Designing an antibody against an archaeal AIG2-like protein

An arginine projects from a helix of the target, an archaeal gamma-glutamylcyclotransferase AIG2-like domain-containing protein, and meets a glutamate, an aspartate and a histidine of the starting antibody Fv. The structures and outcomes described here all come from computation, not from measurement.

Target sequence: MADLVFVYGTLTDDEQVATLLDSYRFISDAVCTGLRRVDGRYPTLVPGESVTGRLLETDEIDRLDRYEGVERGLYHRLPVSLDPPVAATTATTTASVYLAAPNAVGLGSLDRHWPGEGGFADRVDSHLASTTIRPIRENG

Starting design: VH: QVQLVQSGAEVKKPGASVKVSCKASGYTFTEYWLHWVRQAPGQGLEWMGYIEPYDSHAKYNEKFRGKATMTSDTSASTAYMELSSLRSDDTAVYYCARSETPSLYFDYWGQGTTVTVSS VL: DIVMTQSPSTLSASVGDRVTITCKASQDIGYSLAWYQQKPGKAPKLLISDADSLESGVPSRFSGSGSGTEFTLTISSLQPDDFATYFCQQYKLFPLTFGQGTKLEIK

Structure prediction before any mutation:
Amino acid sequence: MADLVFVYGTLTDDEQVATLLDSYRFISDAVCTGLRRVDGRYPTLVPGESVTGRLLETDEIDRLDRYEGVERGLYHRLPVSLDPPVAATTATTTASVYLAAPNAVGLGSLDRHWPGEGGFADRVDSHLASTTIRPIRENG
Amino acid sequence: QVQLVQSGAEVKKPGASVKVSCKASGYTFTEYWLHWVRQAPGQGLEWMGYIEPYDSHAKYNEKFRGKATMTSDTSASTAYMELSSLRSDDTAVYYCARSETPSLYFDYWGQGTTVTVSS
Amino acid sequence: DIVMTQSPSTLSASVGDRVTITCKASQDIGYSLAWYQQKPGKAPKLLISDADSLESGVPSRFSGSGSGTEFTLTISSLQPDDFATYFCQQYKLFPLTFGQGTKLEIK
Repeated sequence: MADLVFVYGTLTDDEQVATLLDSYRFISDAVCTGLRRVDGRYPTLVPGESVTGRLLETDEIDRLDRYEGVERGLYHRLPVSLDPPVAATTATTTASVYLAAPNAVGLGSLDRHWPGEGGFADRVDSHLASTTIRPIRENG
Repeated sequence: QVQLVQSGAEVKKPGASVKVSCKASGYTFTEYWLHWVRQAPGQGLEWMGYIEPYDSHAKYNEKFRGKATMTSDTSASTAYMELSSLRSDDTAVYYCARSETPSLYFDYWGQGTTVTVSS
Repeated sequence: DIVMTQSPSTLSASVGDRVTITCKASQDIGYSLAWYQQKPGKAPKLLISDADSLESGVPSRFSGSGSGTEFTLTISSLQPDDFATYFCQQYKLFPLTFGQGTKLEIK
């Protein structure tokens, strides 16, 4: 029903999200450990120390997917461990994150940022298994 | 090949309403966003909002919320904008324009529809 | 709202001249800027996207540059067809906003 998304770019701005979605709520600020932001024409995340963002709850995930161009292969929406769970999403142990597809956002060889063996998708999945999002509760 | 063809000019009295149409051709209507942009006489361009034809979802520049109503008919590949409670300062040319995402530049424009509101 | 300010408001030039039009944003918009040409009674036509990417079918005498808050449109050698009004547009943040326009006139 409702989905939880870790956002780290323009979607961290309430007014910008309000111009895209009808129904949403910012739960808290959050830190994603294991990824860092890279900027270009379009922002994305790659392996790194950490990145600060926000947790966004919405039942309009299909609209975000269209905005992010998921069906056109621009971004992928992938789950990342959420610890601890946030009160608004009591059964949820993951939050979704949007990551750029290889070569989609003008970052040169995005493939080189992801360590390990095998195909790009397998290497991303392996790294995300050790990646954690932590809510920041006291002052959003 | 891509075309946006708008309805013809309108002359209205204050208090009336008007509905402008924008018929799209040459592309898959549901894969792009359609925006409405106005240009008052001797003035620049103002973004009014967009419609997502995929599900007829509309979002408005706050300045025009309550004034404009944007809809679409996917089976006719046509977007509409209705302006209500017209005033003389609503006199302008109204354009529809296409974008690949909601926050982007406009690659194709309709020819414009002149709406004149006069006593 | 991001305010886009163009200069000059009116520019007089002759065929063959090199002209430059500037556009300033009230805050950093990265490369999220487009330029349009508009002739009287016609819709705007996209010339340049992403600050410096020339659109297909647009003559190579048009070029764009800049990032952040300052941007320029340059026409290297004016042709008769280039006398028009030019607008910049930012698409970094909603609401989408345009510059007030620069009218390029024959001297």

That arginine is target Arg63. HC and LC mark the antibody's heavy and light chains, each numbered sequentially. Every step modifies the reference, meaning the best design so far, and is compared with it.

Q: What happens with HC H57W and K59W in CDR-H2, together with LC D50L in CDR-L2?

A: Predicted binding is much weaker, and the starting design stays. HC His57 hydrogen-bonds to target Asp22 and Arg63, HC Lys59 forms a salt bridge with target Asp22, and LC Asp50 rests against target Arg41. With these polar side chains all made hydrophobic, the antibody cannot be placed reliably, so its new contacts are unknown.

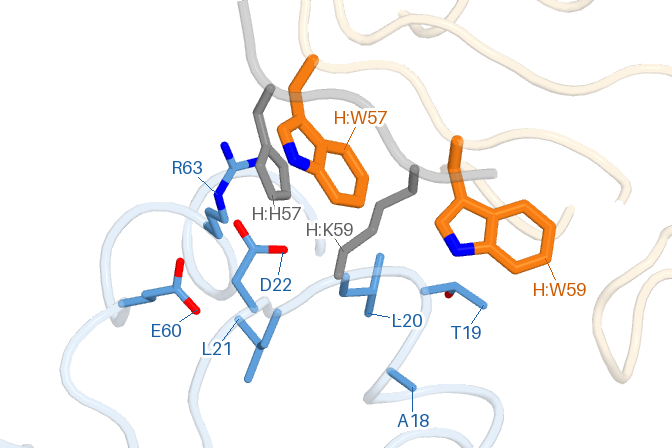
HC K59W and H57W near target Thr19, Asp22 and Arg63, with old side chains in gray, new ones in orange and target residues in blue. Here and below, any dashes link polar atoms that lie close in one sampled model; some don't hold up in repeat predictions, and the text doesn't count them.

Q: What does HC H57W do alone?

A: It is predicted to be strongly deleterious and is dropped. Again no dependable binding arrangement emerges. Tryptophan may be too bulky for the space that histidine occupies between target Asp22 and Arg63.

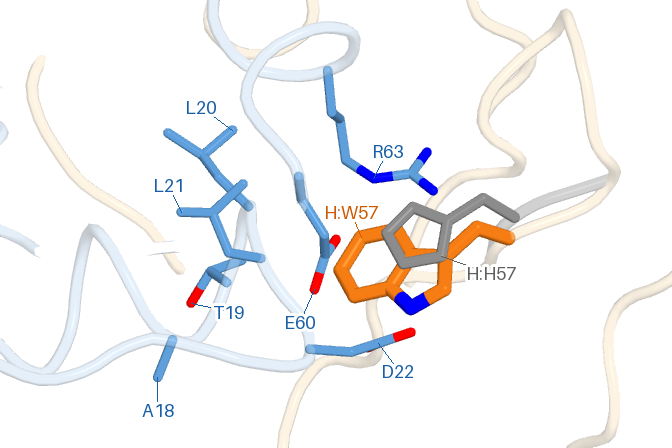
HC H57W laid onto the earlier design's pose, near target Asp22 and Arg63.

Q: How does LC K92Y in CDR-L3 fare?

A: Predicted binding is improved, and this becomes the reference. The lysine only grazes target Thr10, whereas tyrosine packs against it. A broad, rigid ring probably offers this helical threonine a better surface than a flexible, charged chain does.

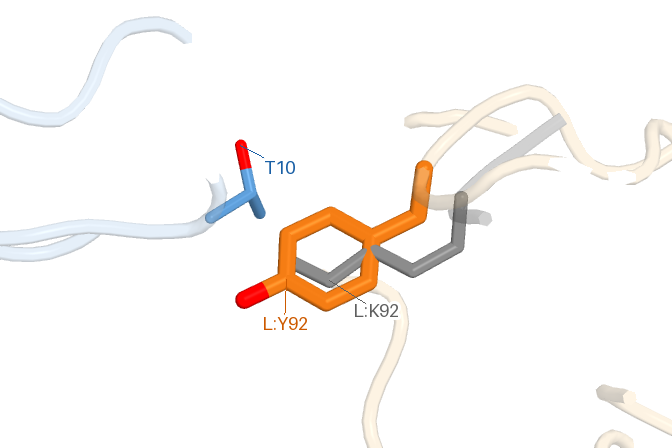
LC K92Y beside target Thr10.

Q: What follows from HC H57F?

A: Predicted binding is greatly reduced, so the reference stands. Phenylalanine keeps a ring but cannot make histidine's hydrogen bonds to target Asp22 and Arg63. That loss may matter in this design, though the modelled complex is too uncertain to tell.

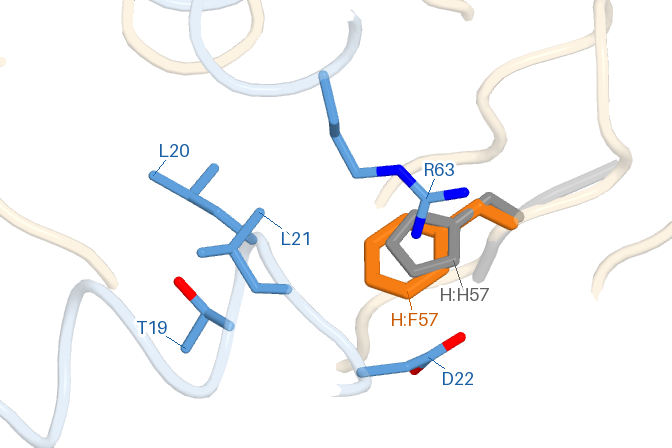
HC H57F near target Leu20, Asp22 and Arg63.

Q: What about HC Y50W in CDR-H2 with LC Y92E and F94M in CDR-L3?

A: The predicted effect is negative, and none is kept. HC Trp50 leans on target Leu20 but lacks the tyrosine's hydrogen bond to the target Thr19 backbone. LC Glu92 lets go of target Thr10. LC Met94 retains a backbone hydrogen bond to target Gln16 and contact with Thr19, but loses the ring's packing against Gln16 and Leu20. The salt bridge from HC Glu52 to target Arg63 also disappears. No single substitution can be blamed.

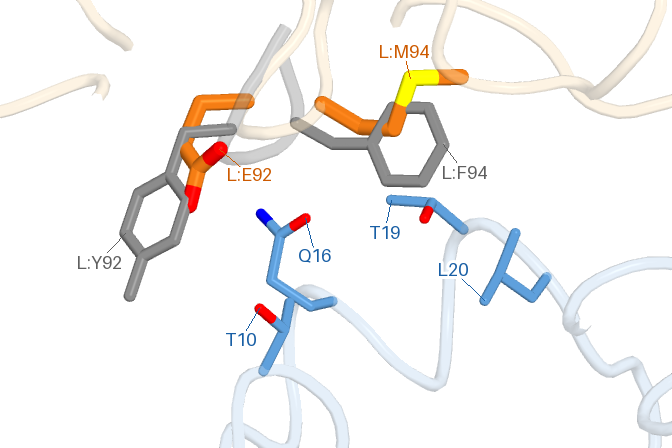
LC F94M and Y92E with target Thr10, Gln16, Thr19 and Leu20.

Q: How do HC D55T in CDR-H2, HC T101E in CDR-H3 and LC Y31F in CDR-L1 perform together?

A: Predicted binding is far weaker, and the set is discarded. In the reference, HC Asp55 pairs with target Arg63 and Arg66, HC Thr101 brushes target Tyr67 and Arg72, and LC Tyr31 lies against target Arg41. Removing an acid from beside the arginines is a plausible cost, but there is no trustworthy structure of the variant to support this.

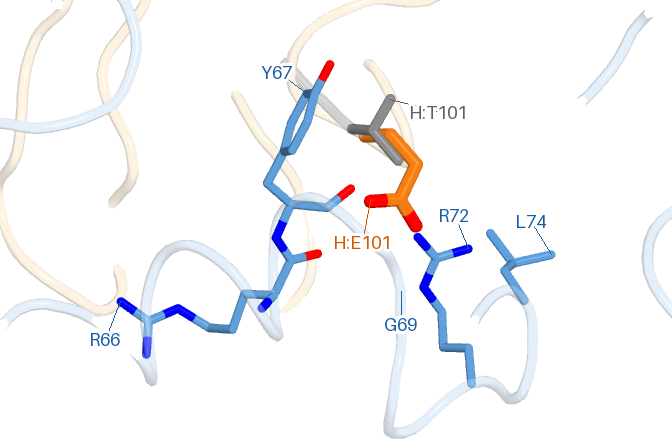
HC T101E laid onto the earlier design's pose, near target Arg66, Tyr67 and Arg72.

Q: What comes of HC E100L and S103T in CDR-H3, plus LC G30L in CDR-L1?

A: The combination is predicted to be beneficial and becomes the reference. HC Leu100 trades a salt bridge with target Arg72 for packing, a reminder that arginine also offers a hydrocarbon stem. LC Leu30 reaches target Asp39, where glycine has no side chain to offer, and HC Thr103 gains a faint contact with target Tyr67. Added packing may explain the gain, but the credit belongs to the group.

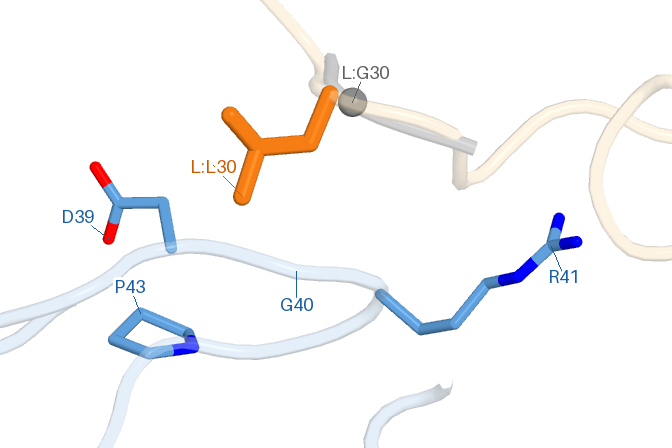
LC G30L with target Asp39, Gly40, Arg41 and Pro43.

Q: What is the effect of HC L34I in CDR-H1?

A: Predicted binding is essentially unchanged, and leucine stays. Neither side chain makes lasting contact with the target, which fits a neutral result.

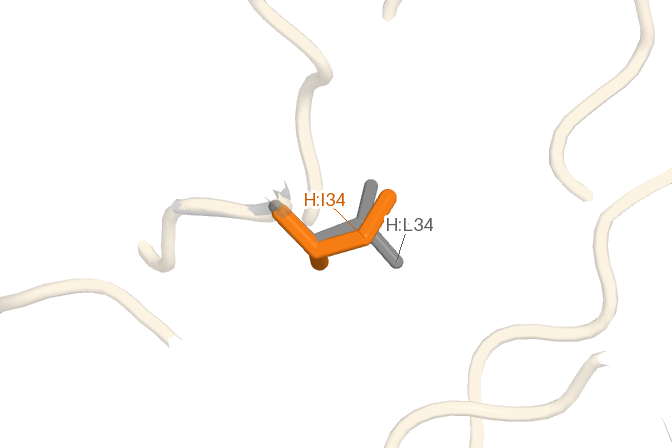
HC L34I, with no target residue near enough to draw.

Q: How does the design respond to HC K59H?

A: The predicted effect is strongly negative, so lysine is retained. It hydrogen-bonds to the backbone of target Ala18 and Leu21 and forms a salt bridge with Asp22. Histidine keeps only the packing against target Thr19, and HC His57 also stops packing against target Asp22. Shorter and mostly uncharged, histidine probably cannot stand in for lysine's amino group at this helix end.

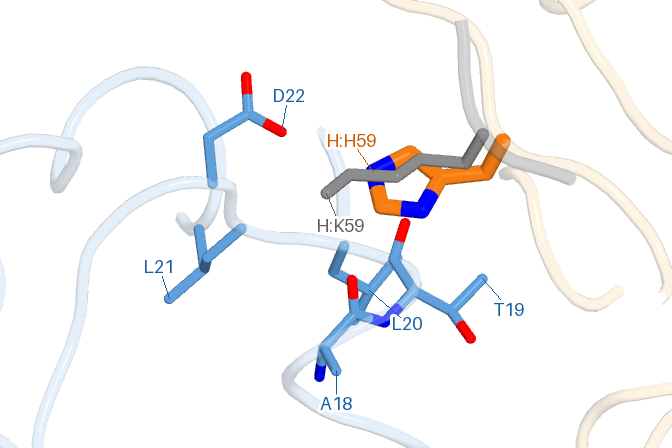
HC K59H with target Ala18, Thr19, Leu21 and Asp22.

Q: What does LC F94M do by itself?

A: Predicted binding is sharply reduced, and phenylalanine stays. Its ring covers target Gln16, Thr19 and Leu20, while the methionine variant finds no convincing placement. Given the packing lost with Met94 earlier, this helix face seems to prefer a flat ring to a flexible chain.

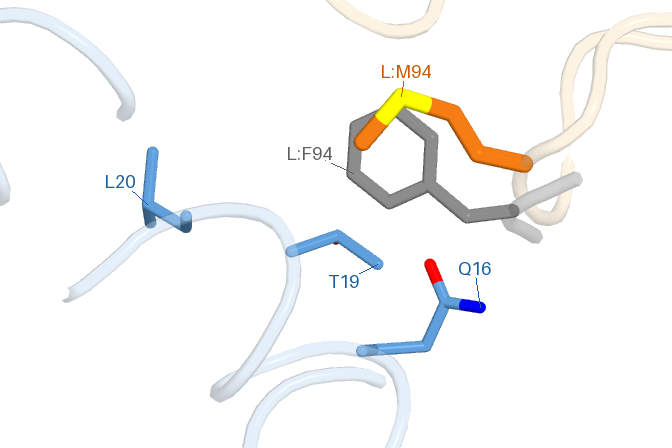
LC F94M against target Gln16, Thr19 and Leu20.

Q: What happens when HC H57F is paired with HC T103P?

A: Predicted binding is stronger, and both enter the reference. HC Phe57 gives up histidine's hydrogen bonds and lies across target Leu20, Leu21, Asp22 and Arg63. HC Pro103 only skims target Tyr42, as threonine does Tyr67, but the interface rearranges. HC Thr101 gains a hydrogen bond to the target Tyr67 backbone, and HC Trp33 moves from target Arg66 to Leu20 and Tyr67. Meanwhile HC Asp55 loses its salt bridge to target Arg66, and HC Pro102 leaves target Leu20. Since H57F alone fares badly in an earlier reference, proline may be helping by shaping CDR-H3.

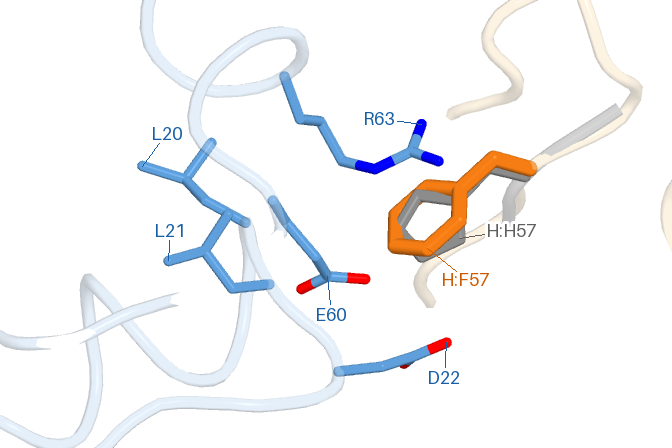
HC H57F with target Leu20, Leu21, Asp22 and Arg63.

Q: What results from HC F57H with LC L30Q?

A: The pair is predicted to be about neutral and is not adopted. HC His57 recovers its hydrogen bonds to target Asp22 and Arg63 at the expense of packing. LC Gln30 keeps contact with target Asp39 and exchanges Pro43 for a hydrogen bond to the Gly40 backbone. Polar gains may balance nonpolar losses.

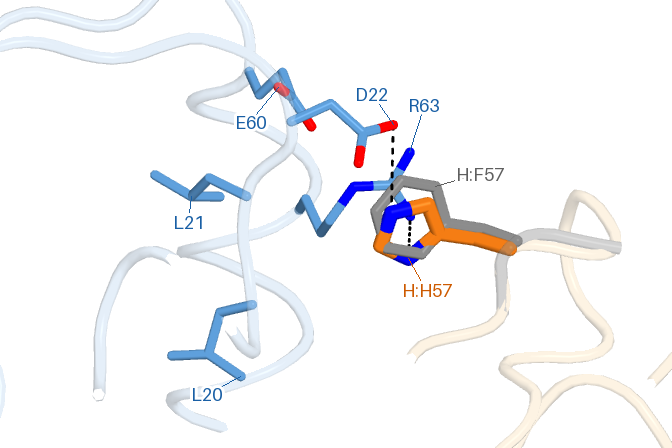
HC F57H near target Leu20, Asp22 and Arg63.

Q: How about HC F57S and L100I, with LC Y91K in CDR-L3?

A: Predicted binding is much weaker, leaving the reference in place. HC Ser57 hydrogen-bonds to target Arg63 but loses the ring's packing, while HC Ile100 still rests on target Arg72. LC Lys91 packs against and hydrogen-bonds to target Tyr42, which the old tyrosine hardly reaches. HC Thr101 loses its bond to the target Tyr67 backbone. The losses apparently outweigh the new contacts, though the substitution responsible is not isolated.

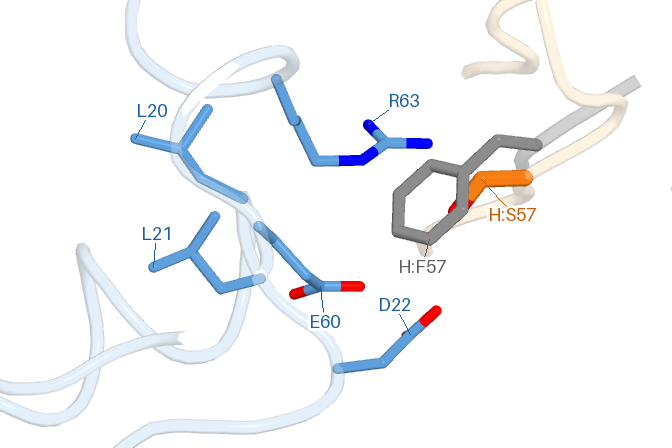
HC F57S near target Leu21, Asp22 and Arg63.

Q: What does HC P103A do?

A: It is predicted to be highly deleterious, and proline remains. The direct contacts do not explain this, since proline merely grazes target Tyr42 and alanine target Tyr67. Elsewhere, however, HC Trp33 slips from target Leu20 and Tyr67 back to Arg66, and HC Thr101 loses its bond to the target Tyr67 backbone. Proline's restricted backbone probably holds the loop in a shape that supports those contacts.

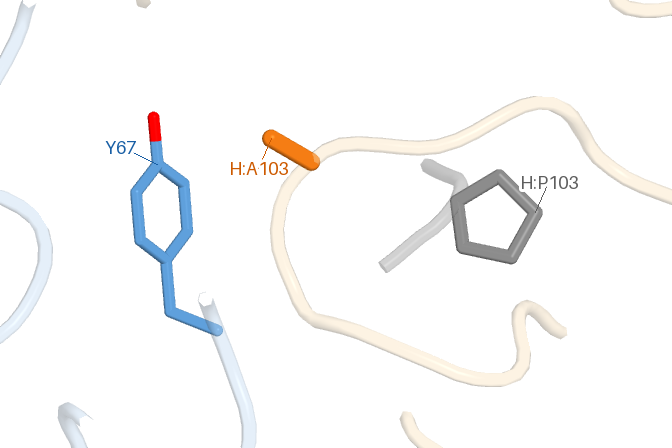
HC P103A beside target Tyr67, with the old binder laid onto the new pose.

Q: What is the outcome of HC Y54R in CDR-H2 with HC L100I and L104F in CDR-H3?

A: Predicted binding is roughly unchanged, and the reference holds. HC Arg54 puts a positive charge near target Arg66, where tyrosine supplies packing. HC Phe104 turns a light touch on target Tyr67 into fuller contact, and HC Ile100 stays on target Arg72. The hydrogen bond from HC Thr101 shifts from the backbone of target Tyr67 to that of Arg66. Repulsion and added packing may cancel.

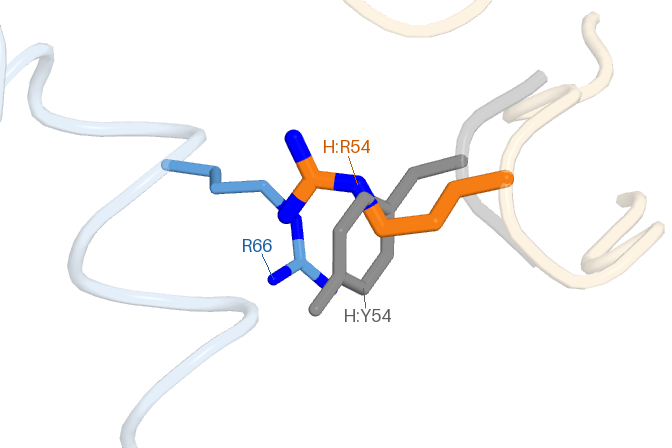
HC Y54R beside target Arg66.

Q: What if HC P103A comes with LC S32A in CDR-L1?

A: The predicted effect is large and negative, so neither is kept. LC Ala32 loses serine's faint contacts with target Arg41 and Tyr42. As with P103A alone, HC Trp33 leaves target Leu20 and Tyr67, and HC Thr101 loses its bond to the target Tyr67 backbone. The missing proline is the likelier cause.

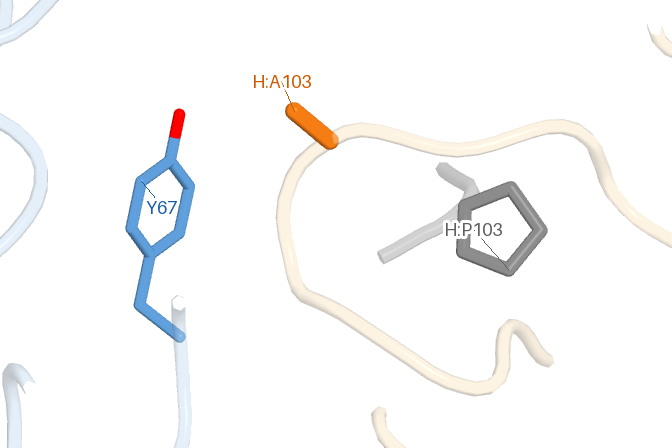
HC P103A near target Tyr67, with the old binder overlaid on the new pose.

Q: How does HC F57Q fare?

A: It is predicted to be about neutral, and phenylalanine stays. Glutamine packs only against target Arg63. However, HC Tyr50 gains a hydrogen bond to that arginine, HC Glu52 packs against it, and HC Asp55 regains its salt bridge with target Arg66. These contacts may compensate for the lost ring.

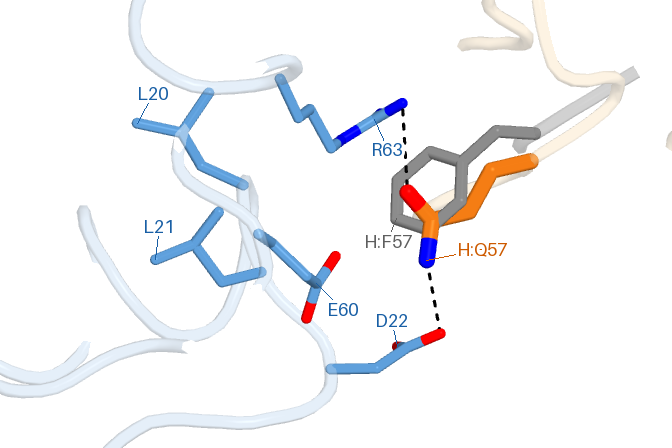
HC F57Q near target Leu20, Asp22 and Arg63.

The best design overall is the reference made by pairing HC H57F with T103P. Relative to the start, it carries HC H57F, E100L and S103P and LC G30L and K92Y. Its predicted binding is much stronger, and its interface is modelled with confidence.

Final design: VH: QVQLVQSGAEVKKPGASVKVSCKASGYTFTEYWLHWVRQAPGQGLEWMGYIEPYDSFAKYNEKFRGKATMTSDTSASTAYMELSSLRSDDTAVYYCARSLTPPLYFDYWGQGTTVTVSS VL: DIVMTQSPSTLSASVGDRVTITCKASQDILYSLAWYQQKPGKAPKLLISDADSLESGVPSRFSGSGSGTEFTLTISSLQPDDFATYFCQQYYLFPLTFGQGTKLEIK

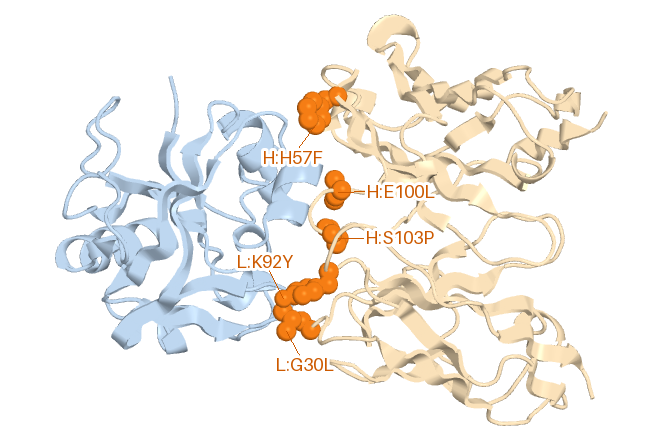
The whole final complex, with the target in pale blue, the binder in pale orange and side chains that differ from the start as orange spheres.

So what does this target want? In CDR-H2, the predictions favor complementary charge: a long, positive HC Lys59 for target Asp22 and the nearby backbone, and acidic HC Glu52 and Asp55 facing target Arg63, although neither acid is tested alone. On the target helix bearing Gln16, Thr19 and Leu20, they favor the aromatic ring of LC Phe94, with LC Tyr92 covering target Thr10 nearby.

In CDR-H3 they favor HC Pro103, apparently for a loop shape that lets HC Thr101 and Trp33 engage target Tyr67. Leucines at HC 100 and LC 30, against target Arg72 and Asp39, are supported only as part of a group. HC 57 depends on context: once the proline is present, designs with phenylalanine, histidine or glutamine fare similarly.

The predictions argue against histidine at HC 59, methionine at LC 94, alanine at HC 103, and a large hydrophobic ring at HC 57 in designs like the early ones, which lack the proline.